Biochemist: The target is the flagellar protein FliS from Caulobacter: MTTTNQALSAYAASSRLTANPRDVLASVHEELYRAIASAKFAHEQGRLDQMCRHAMRATQILTALSTTLDFSAAGKDGATLRKFYQYVLDGLLRASRSKDVSSVYQIVLDLLRPFCKELRSEK

The starting minibinder is: QIKEAKELKKKYEEKLKVASEDSKEDVKGALEAIDAAIEFFKDGKLQKLAEKMFEQFENFVEIYDGPNREKMSPPQKDFAKIVKEYAEELQ

Folding the sequences together gives this model.
């Protein structure tokens, strides 16, 4: 028996990666929401370095979601979800160059909030 | 959440009526995204989609923890790290 195999087994057995998939995805989308809200707040405080860091985090999450999800496996619903993520990503990329940065971030936050709530909905 | 999404739709429909030419496309895009969200909230579509897609990203996490990590694209590595962070918090 090798320590490499034991380490992989222990990780898989102890990680709880089999937690409810909906809860994991909800947490990822909530982190996305929080990152955008933090970028908006940092901008409003004049802290442009922090705004950029938070916007980068949001972009990383969106890019990962966009490249990880097999939208074609979900048919029309998948294509619609892809368009939704693309709109959010485009908004983030435009926001820092907008005449009204806070308003663009707020549009994105408004879109994400009901989506996050639905992922957490028990029914 | 359908109720909240419909209220949001009304808000942005009103914004469209007074939108400048510079902001008009952003408001139209938001309305399209709101309509998409309303559709997902029907009949558990979002839950079903999320469950199906989650199986795919669990595979990314296993690859990330294994010997083939360097074959993953940077966005895929980032996603695997994010998923692991939240999976640990949910235990």
């Amino acid at each position: 028996m090798t320590t490499t195999n034991q380490a992989l087994s222990a990780y898989a057995a102890s990680s709880r990666l089999t937690a409810n998939p909906r809860d994991v995805l909800a947490s990822v989308h909530e982190e996305l929401y929080r990152a955008i809200a933090s970028a908006k707040f940092a901008h409003e405080q004049g802290r442009l370095d922090q705004m950029c860091r938070h916007a980068m985090r949001a972009t990383q999450i969106l890019t990962a979601l966009s490249t990880t999800l097999d939208f074609s496996a979900a048919g029309k619903d998948g294509a619609t979800l892809r368009k939704f993520y693309q709109y959010v990503l485009d908004g983030l990329l435009r926001a820092s160059r907008s005449k009204d940065v806070s308003s663009v971030y707020q549009i994105v936050l408004d879109l994400l909030r009901p989506f996050c709530k639905e992922l957490r909905s028990e029914k | 959440q359908i109720k909240e999404a419909k209220e949001l739709k009304k808000k942005y429909e009103e914004k469209l009526k007074v939108a400048s030419e510079d902001s008009k496309e952003d408001v139209k895009g938001a309305l399209e995204a709101i309509d998409a969200a309303i559709e997902f909230f029907k009949d558990g579509k979002l839950q079903k989609l999320a469950e199906k897609m989650f199986e795919q990203f669990e595979n990314f996490v296993e690859i990330y923890d294994g010997p083939n990590r360097e074959k993953m694209s940077p966005p895929q590595k980032d996603f695997a790290k994010i998923v692991k962070e939240y999976a640990e918090e949910l235990q």

Structural biologist: All the structures and effects I describe are computed predictions rather than measurements, so real binding may differ.

Biochemist: In the first round, is the binder's p.Phe79Leu variant predicted to bind the target more strongly?

Structural biologist: Yes, it is predicted to bind more strongly. In binder helix 4, Phe79 lies against target Ala64, Leu65 and Thr68, whereas leucine keeps only Ala64. Elsewhere, binder Glu32 replaces Asp26 in hydrogen bonding to target Tyr87, and binder Gln47 bonds to the backbone of target Glu118. The smaller side chain may let the binder settle better. This variant becomes the template, the design that further substitutions build on.

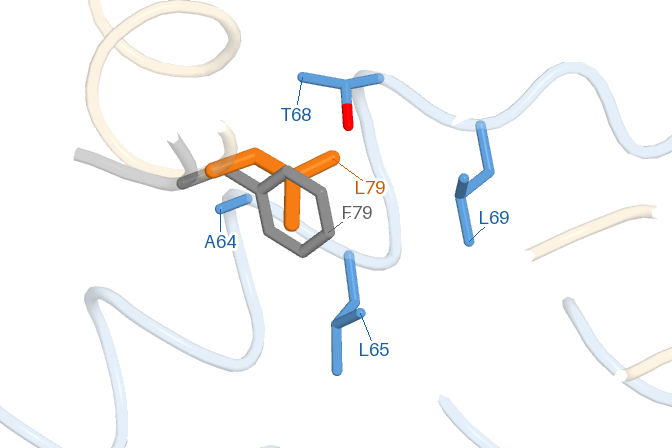
Binder p.Phe79Leu, with the old side chain gray, the new one orange, and target Ala64, Leu65, Thr68 and Leu69 blue. Throughout, dashed lines are the polar contacts of just the one model drawn; some don't hold up in repeat predictions, and the text doesn't count them.

Biochemist: What's the verdict on p.Ile34Trp?

Structural biologist: Unfavourable, with weaker predicted binding. Ile34 in binder helix 2 rests on target Leu111. Tryptophan also reaches target Asp110, but binder Lys45 and Leu49 lose their packing against target Asp77. The bulky ring may disturb the fit farther along, and the template keeps isoleucine.

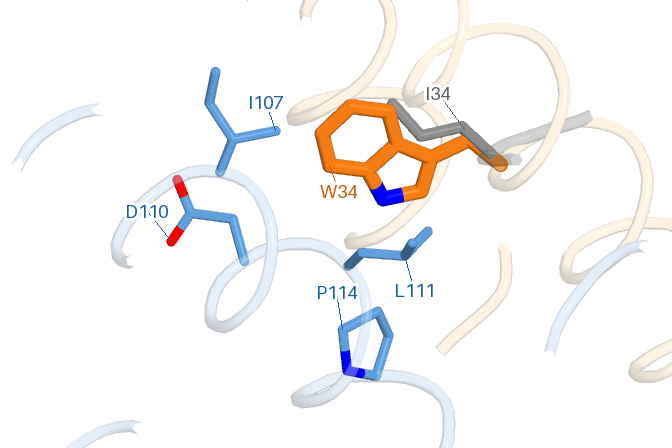
Binder p.Ile34Trp beside target Ile107, Asp110, Leu111 and Pro114.

Biochemist: How would p.Gly29Arg change the interaction with the target?

Structural biologist: By the prediction, it likely wouldn't change its strength. Gly29 in binder helix 2 only grazes target Tyr87. Arginine forms a salt bridge with target Asp90 but sits near the target's positive Arg94, so attraction and repulsion may cancel. Glycine stays.

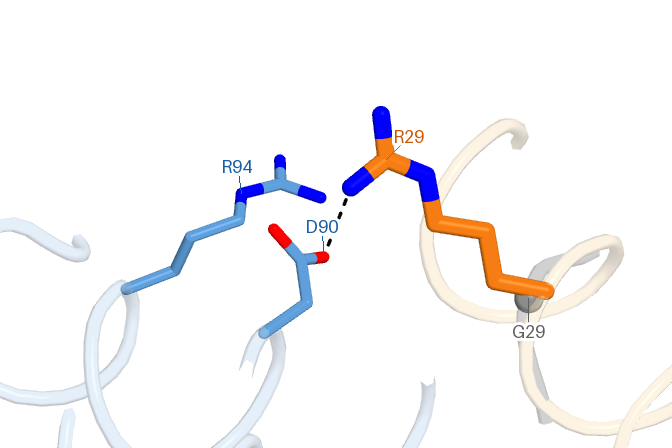
Binder p.Gly29Arg with target Asp90 and Arg94.

Biochemist: Is p.Tyr12Ser a neutral change as far as binding goes?

Structural biologist: No, it's predicted to be detrimental. Tyr12 in binder helix 1 lies across target Ile107 and Asp110 and hydrogen bonds to the latter. Serine scarcely reaches Ile107, the binder shifts, and its Gln1 leaves target Lys117 and Glu118. Tyrosine stays, its ring apparently supplying both surface and reach for the hydroxyl.

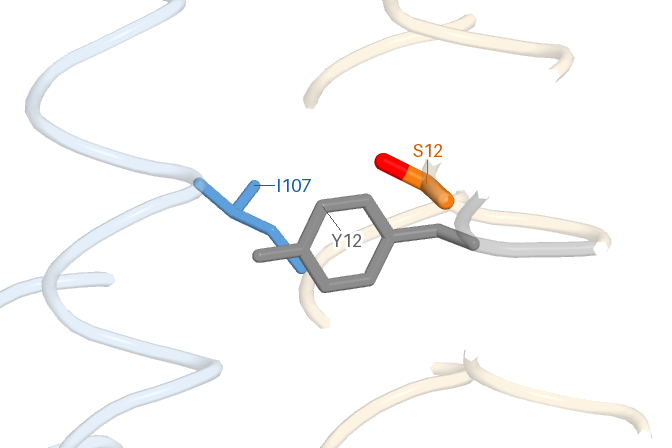
Binder p.Tyr12Ser near target Ile107, with the old binder superimposed on the new pose.

Biochemist: Is the p.Ala37Leu variant predicted to bind more strongly?

Structural biologist: Yes, stronger binding is expected. Ala37 in binder helix 2 just brushes target Phe84, while leucine meets Phe84, Leu111 and Phe115. Filling this hydrophobic patch probably outweighs the lost salt bridge between binder Glu4 and target Arg113. Leu37 joins the template.

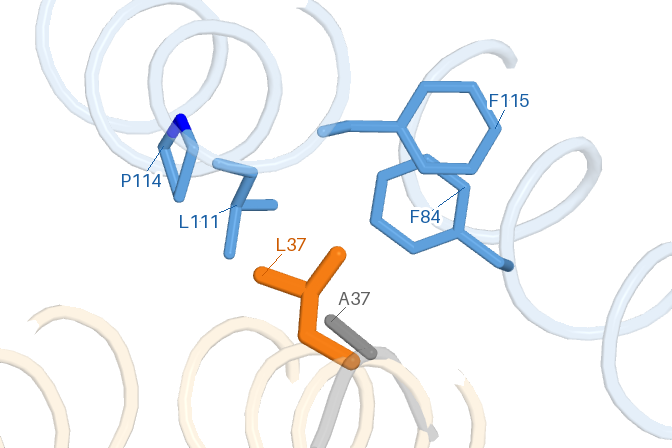
Binder p.Ala37Leu among target Phe84, Leu111, Pro114 and Phe115.

Biochemist: What's the verdict on p.Glu51Asp together with p.Phe54Val?

Structural biologist: Favourable: predicted binding improves. Both sit in binder helix 3. Glu51 has no lasting partner, but aspartate forms a salt bridge with target Arg22. Phe54 contacts target Leu17, Pro21 and Val24, whereas valine meets Pro21, Arg22 and Leu25. Binder Gln47 and Ala50 also engage Arg22, suggesting a closer fit around that arginine. Both substitutions enter the template, and neither can be credited alone.

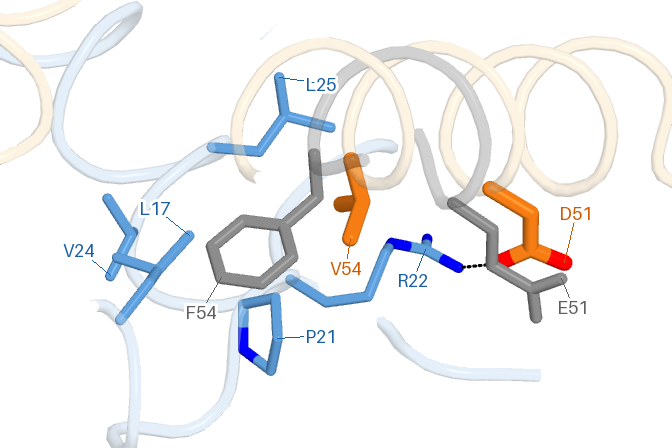
Binder p.Glu51Asp and p.Phe54Val with target Leu17, Pro21, Arg22, Val24 and Leu25.

Biochemist: How would p.Phe57Tyr change the interaction?

Structural biologist: Its computed strength stays about the same. Phe57 in binder helix 3 sits against target Leu25, Leu65 and Leu69. Tyrosine instead contacts target Pro21, Val24 and Leu25, hydrogen bonding to the Pro21 backbone. That looks like an even trade, and the template keeps phenylalanine.

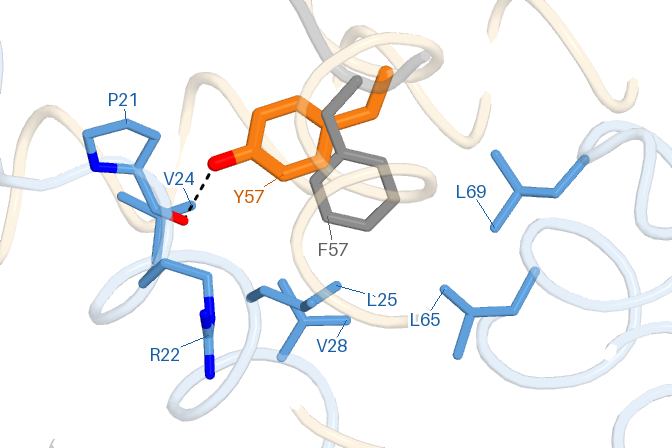
Binder p.Phe57Tyr with target Pro21, Val24, Leu25, Leu65 and Leu69.

Biochemist: Is p.Phe40Leu neutral for binding?

Structural biologist: No, it's predicted to be beneficial. Phe40 in binder helix 2 touches target Thr80, Leu81, Phe84 and Phe115. Leucine keeps only Thr80 and Leu81, while binder Glu39 gains contact with Thr80. The contacts don't readily explain the gain, though a smaller residue may fit better beside binder Leu37, which already covers those phenylalanines. Leu40 is carried forward.

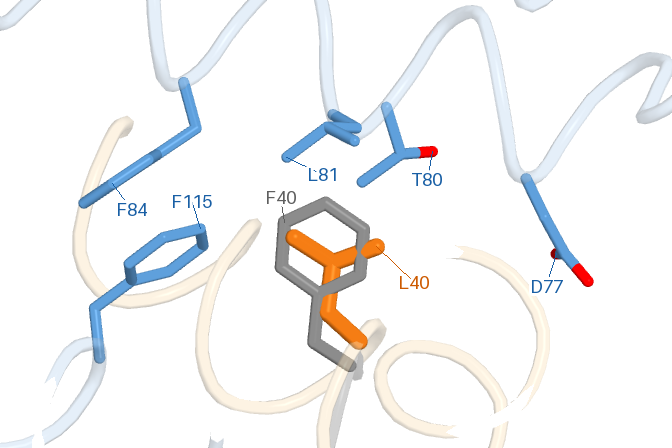
Binder p.Phe40Leu with target Asp77, Thr80, Leu81, Phe84 and Phe115.

Biochemist: Is the p.Ala36Met variant predicted to bind more strongly?

Structural biologist: No, it appears comparable in the prediction. Ala36 in binder helix 2 skims target Thr80 and Phe84, and methionine settles against both, plus Lys83. However, binder Ile34 loses target Leu111 and binder Glu39 loses target Thr80, perhaps offsetting the gain. Alanine stays.

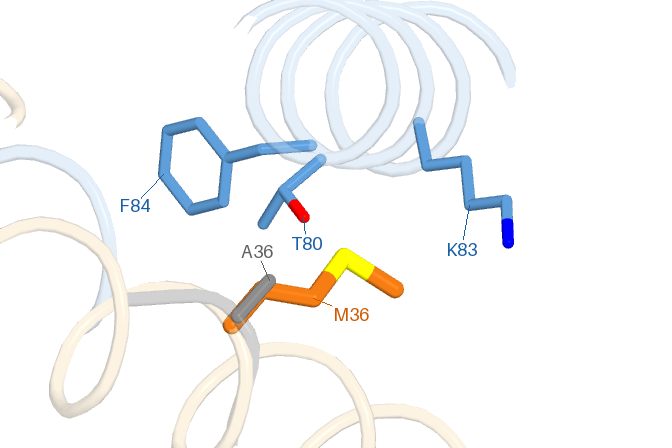
Binder p.Ala36Met beside target Thr80, Lys83 and Phe84.

Biochemist: What's the verdict on p.Pro75Leu?

Structural biologist: Neutral. Predicted binding is essentially unchanged. Pro75 in binder helix 4 meets target Thr68, while leucine meets Thr63 and Thr67. Moving between these threonines seems to offer little, so proline remains.

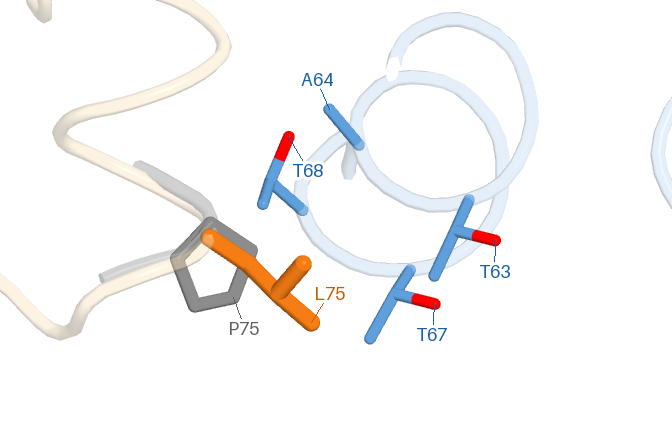
Binder p.Pro75Leu with target Thr63, Ala64, Thr67 and Thr68.

Biochemist: How would a round combining p.Ala33Met and p.Leu49Ile change the interaction?

Structural biologist: It isn't expected to change its strength. Ala33 in binder helix 2 contacts target Tyr87 and Leu111, and methionine adds Lys83 and Phe84. Leu49 in binder helix 3 contacts target Asp77 and Leu81, and isoleucine adds Phe71 and Ala74. Why the wider contact brings no benefit is unclear. Neither substitution is kept.

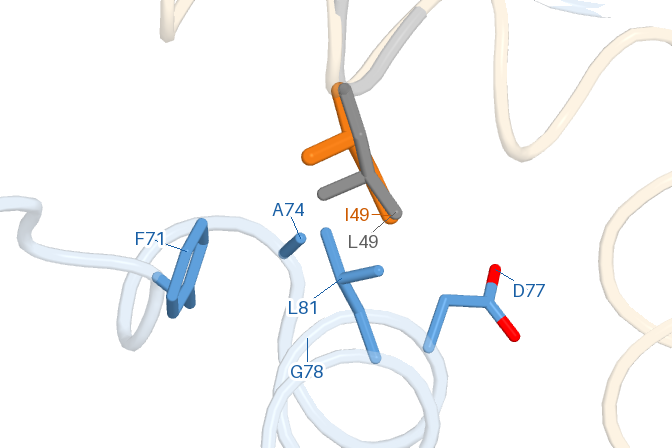
Binder p.Leu49Ile with target Phe71, Ala74, Asp77 and Leu81.

Biochemist: Is p.Gln1Tyr with p.Leu90His a neutral change?

Structural biologist: No, the pair is predicted to be detrimental. At the binder's N-terminus, tyrosine keeps glutamine's contact with target Lys117 but trades Glu118 for Ser121. Leu90 in binder helix 4 rests on target Asp23 and Val24, whereas the more polar histidine finds no stable partner. Binder Gln47 also loses a hydrogen bond to target Glu118. Losing leucine's packing is a plausible cause, but this round can't separate the substitutions. The template stands.

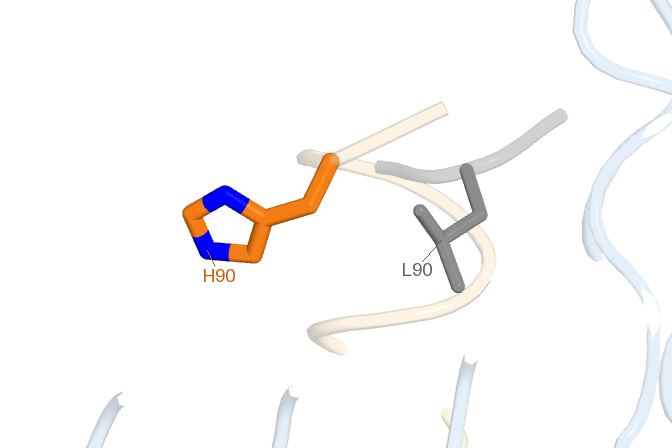
Binder p.Leu90His, with the old binder superimposed on the new pose and no target residue near enough to draw.

Biochemist: Is the p.Ala30Thr variant predicted to bind more strongly?

Structural biologist: No, modelled binding is comparable. Ala30 in binder helix 2 hardly reaches target Ile107 and Leu111. Threonine makes firmer contact with Ile107, while binder Glu39 loses target Thr80, possibly an even exchange. Alanine is retained.

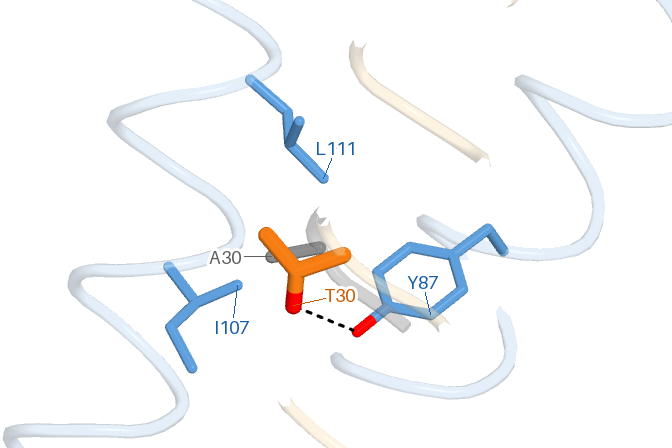
Binder p.Ala30Thr near target Tyr87, Ile107 and Leu111.

Biochemist: What's the verdict on p.Leu40Lys with p.Gln56Tyr?

Structural biologist: Unfavourable, with far weaker predicted binding. Lysine at binder position 40 keeps target Thr80 and forms a salt bridge with Asp77, but gives up Leu81. Gln56 in binder helix 3 lies against target Leu69 and Asp70, hydrogen bonding to the Asp70 backbone; tyrosine moves both packing and bond to target Ala74. Binder Leu37 also loses target Leu111 and Phe115. A charge beside that hydrophobic patch may disrupt it, though the tyrosine could share the blame. Neither enters the template.

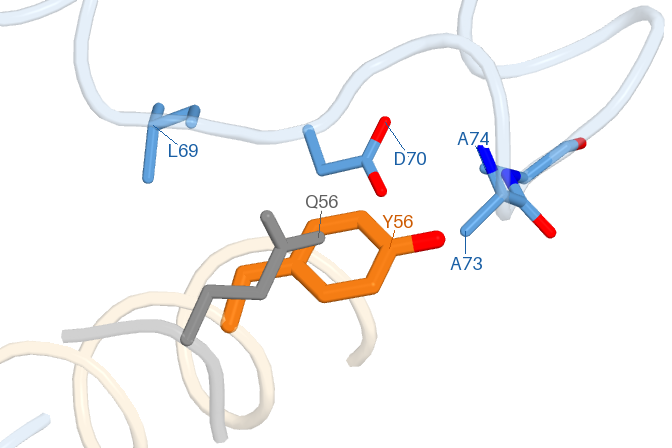
Binder p.Gln56Tyr with target Leu69, Asp70, Ala73 and Ala74, the old binder superimposed on the new pose.

Biochemist: How would p.Gly29Trp change the interaction?

Structural biologist: It would likely leave predicted binding unchanged. Where glycine only grazes target Tyr87, tryptophan spreads over Tyr87, Gly91, Arg94 and Ile107, although binder Ile34 loses target Leu111. As with arginine, this position seems to accept bulk without profiting from it. Glycine stays.

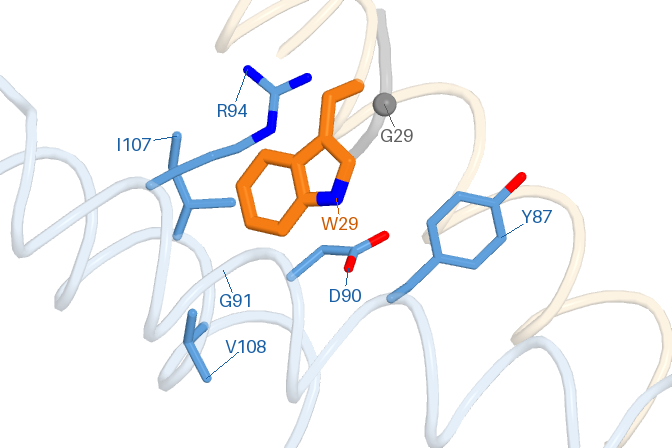
Binder p.Gly29Trp with target Tyr87, Gly91, Arg94 and Ile107.

Biochemist: Is p.Ala30Ile with p.Leu49Val neutral as far as binding goes?

Structural biologist: No, it's expected to be detrimental. Isoleucine presses on target Tyr87 and Ile107, where alanine makes little contact. Valine keeps leucine's contacts with target Asp77 and Leu81 and adds Ala74. But binder Tyr12 loses its packing and hydrogen bond with target Asp110, and binder Asp22 its salt bridge with target Lys99. Those losses may explain the result, and either substitution could cause them. Both are left out.

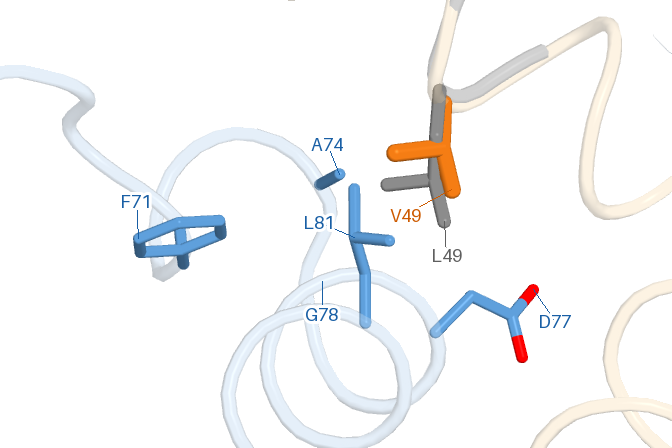
Binder p.Leu49Val with target Phe71, Ala74, Asp77 and Leu81.

Biochemist: Is the p.Ala33Leu variant predicted to bind more strongly?

Structural biologist: No, the prediction is comparable. Leucine adds target Phe84 to alanine's contacts with Tyr87 and Leu111. Meanwhile binder Leu40 trades target Leu81 for Asp77, and binder Met53 picks up Leu81. The packing seems merely redistributed, and the template keeps alanine.

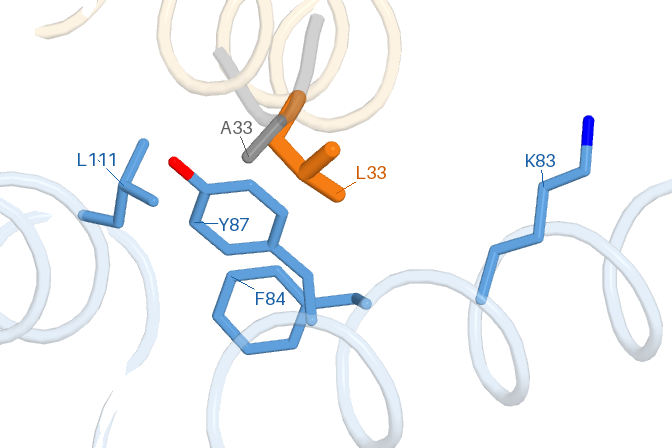
Binder p.Ala33Leu with target Lys83, Phe84, Tyr87 and Leu111.

Biochemist: Which design comes out best overall?

Structural biologist: The template carrying p.Ala37Leu, p.Phe40Leu, p.Glu51Asp, p.Phe54Val and p.Phe79Leu. It is predicted to bind far better than the starting design, with a confidently modelled interface.

Its sequence is: QIKEAKELKKKYEEKLKVASEDSKEDVKGALEAIDALIELFKDGKLQKLADKMVEQFENFVEIYDGPNREKMSPPQKDLAKIVKEYAEELQ

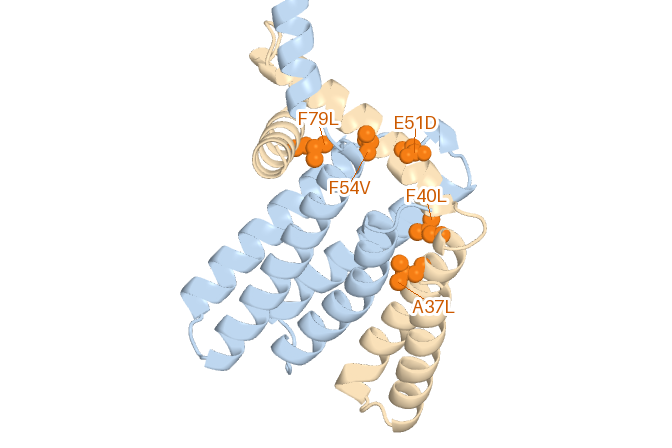
The whole final complex, with the target pale blue, the binder pale orange and side chains that differ from the start as orange spheres.

Biochemist: So what does this target want from a binder?

Structural biologist: The predictions favour medium-sized aliphatic side chains on its hydrophobic surfaces: binder Leu37 against target Phe84, Leu111 and Phe115, binder Leu40 against target Thr80 and Leu81, and binder Leu79 against target Ala64 and Leu69. They also favour binder Tyr12, long enough to hydrogen bond to target Asp110, and the binder's acidic Asp51 paired with compact Val54 around target Arg22. Binder Gln56 and Leu90 seem worth keeping, though that evidence comes from paired substitutions.

Extra bulk at binder positions 29, 30, 33, 36 and 75 brings no predicted gain. The predictions argue against tryptophan at 34, serine at 12, phenylalanine at 40 or 79 and, less certainly, a charge at 40. They also caution against new local contacts that come at the cost of the hold that binder Tyr12 and Leu37 have on the target.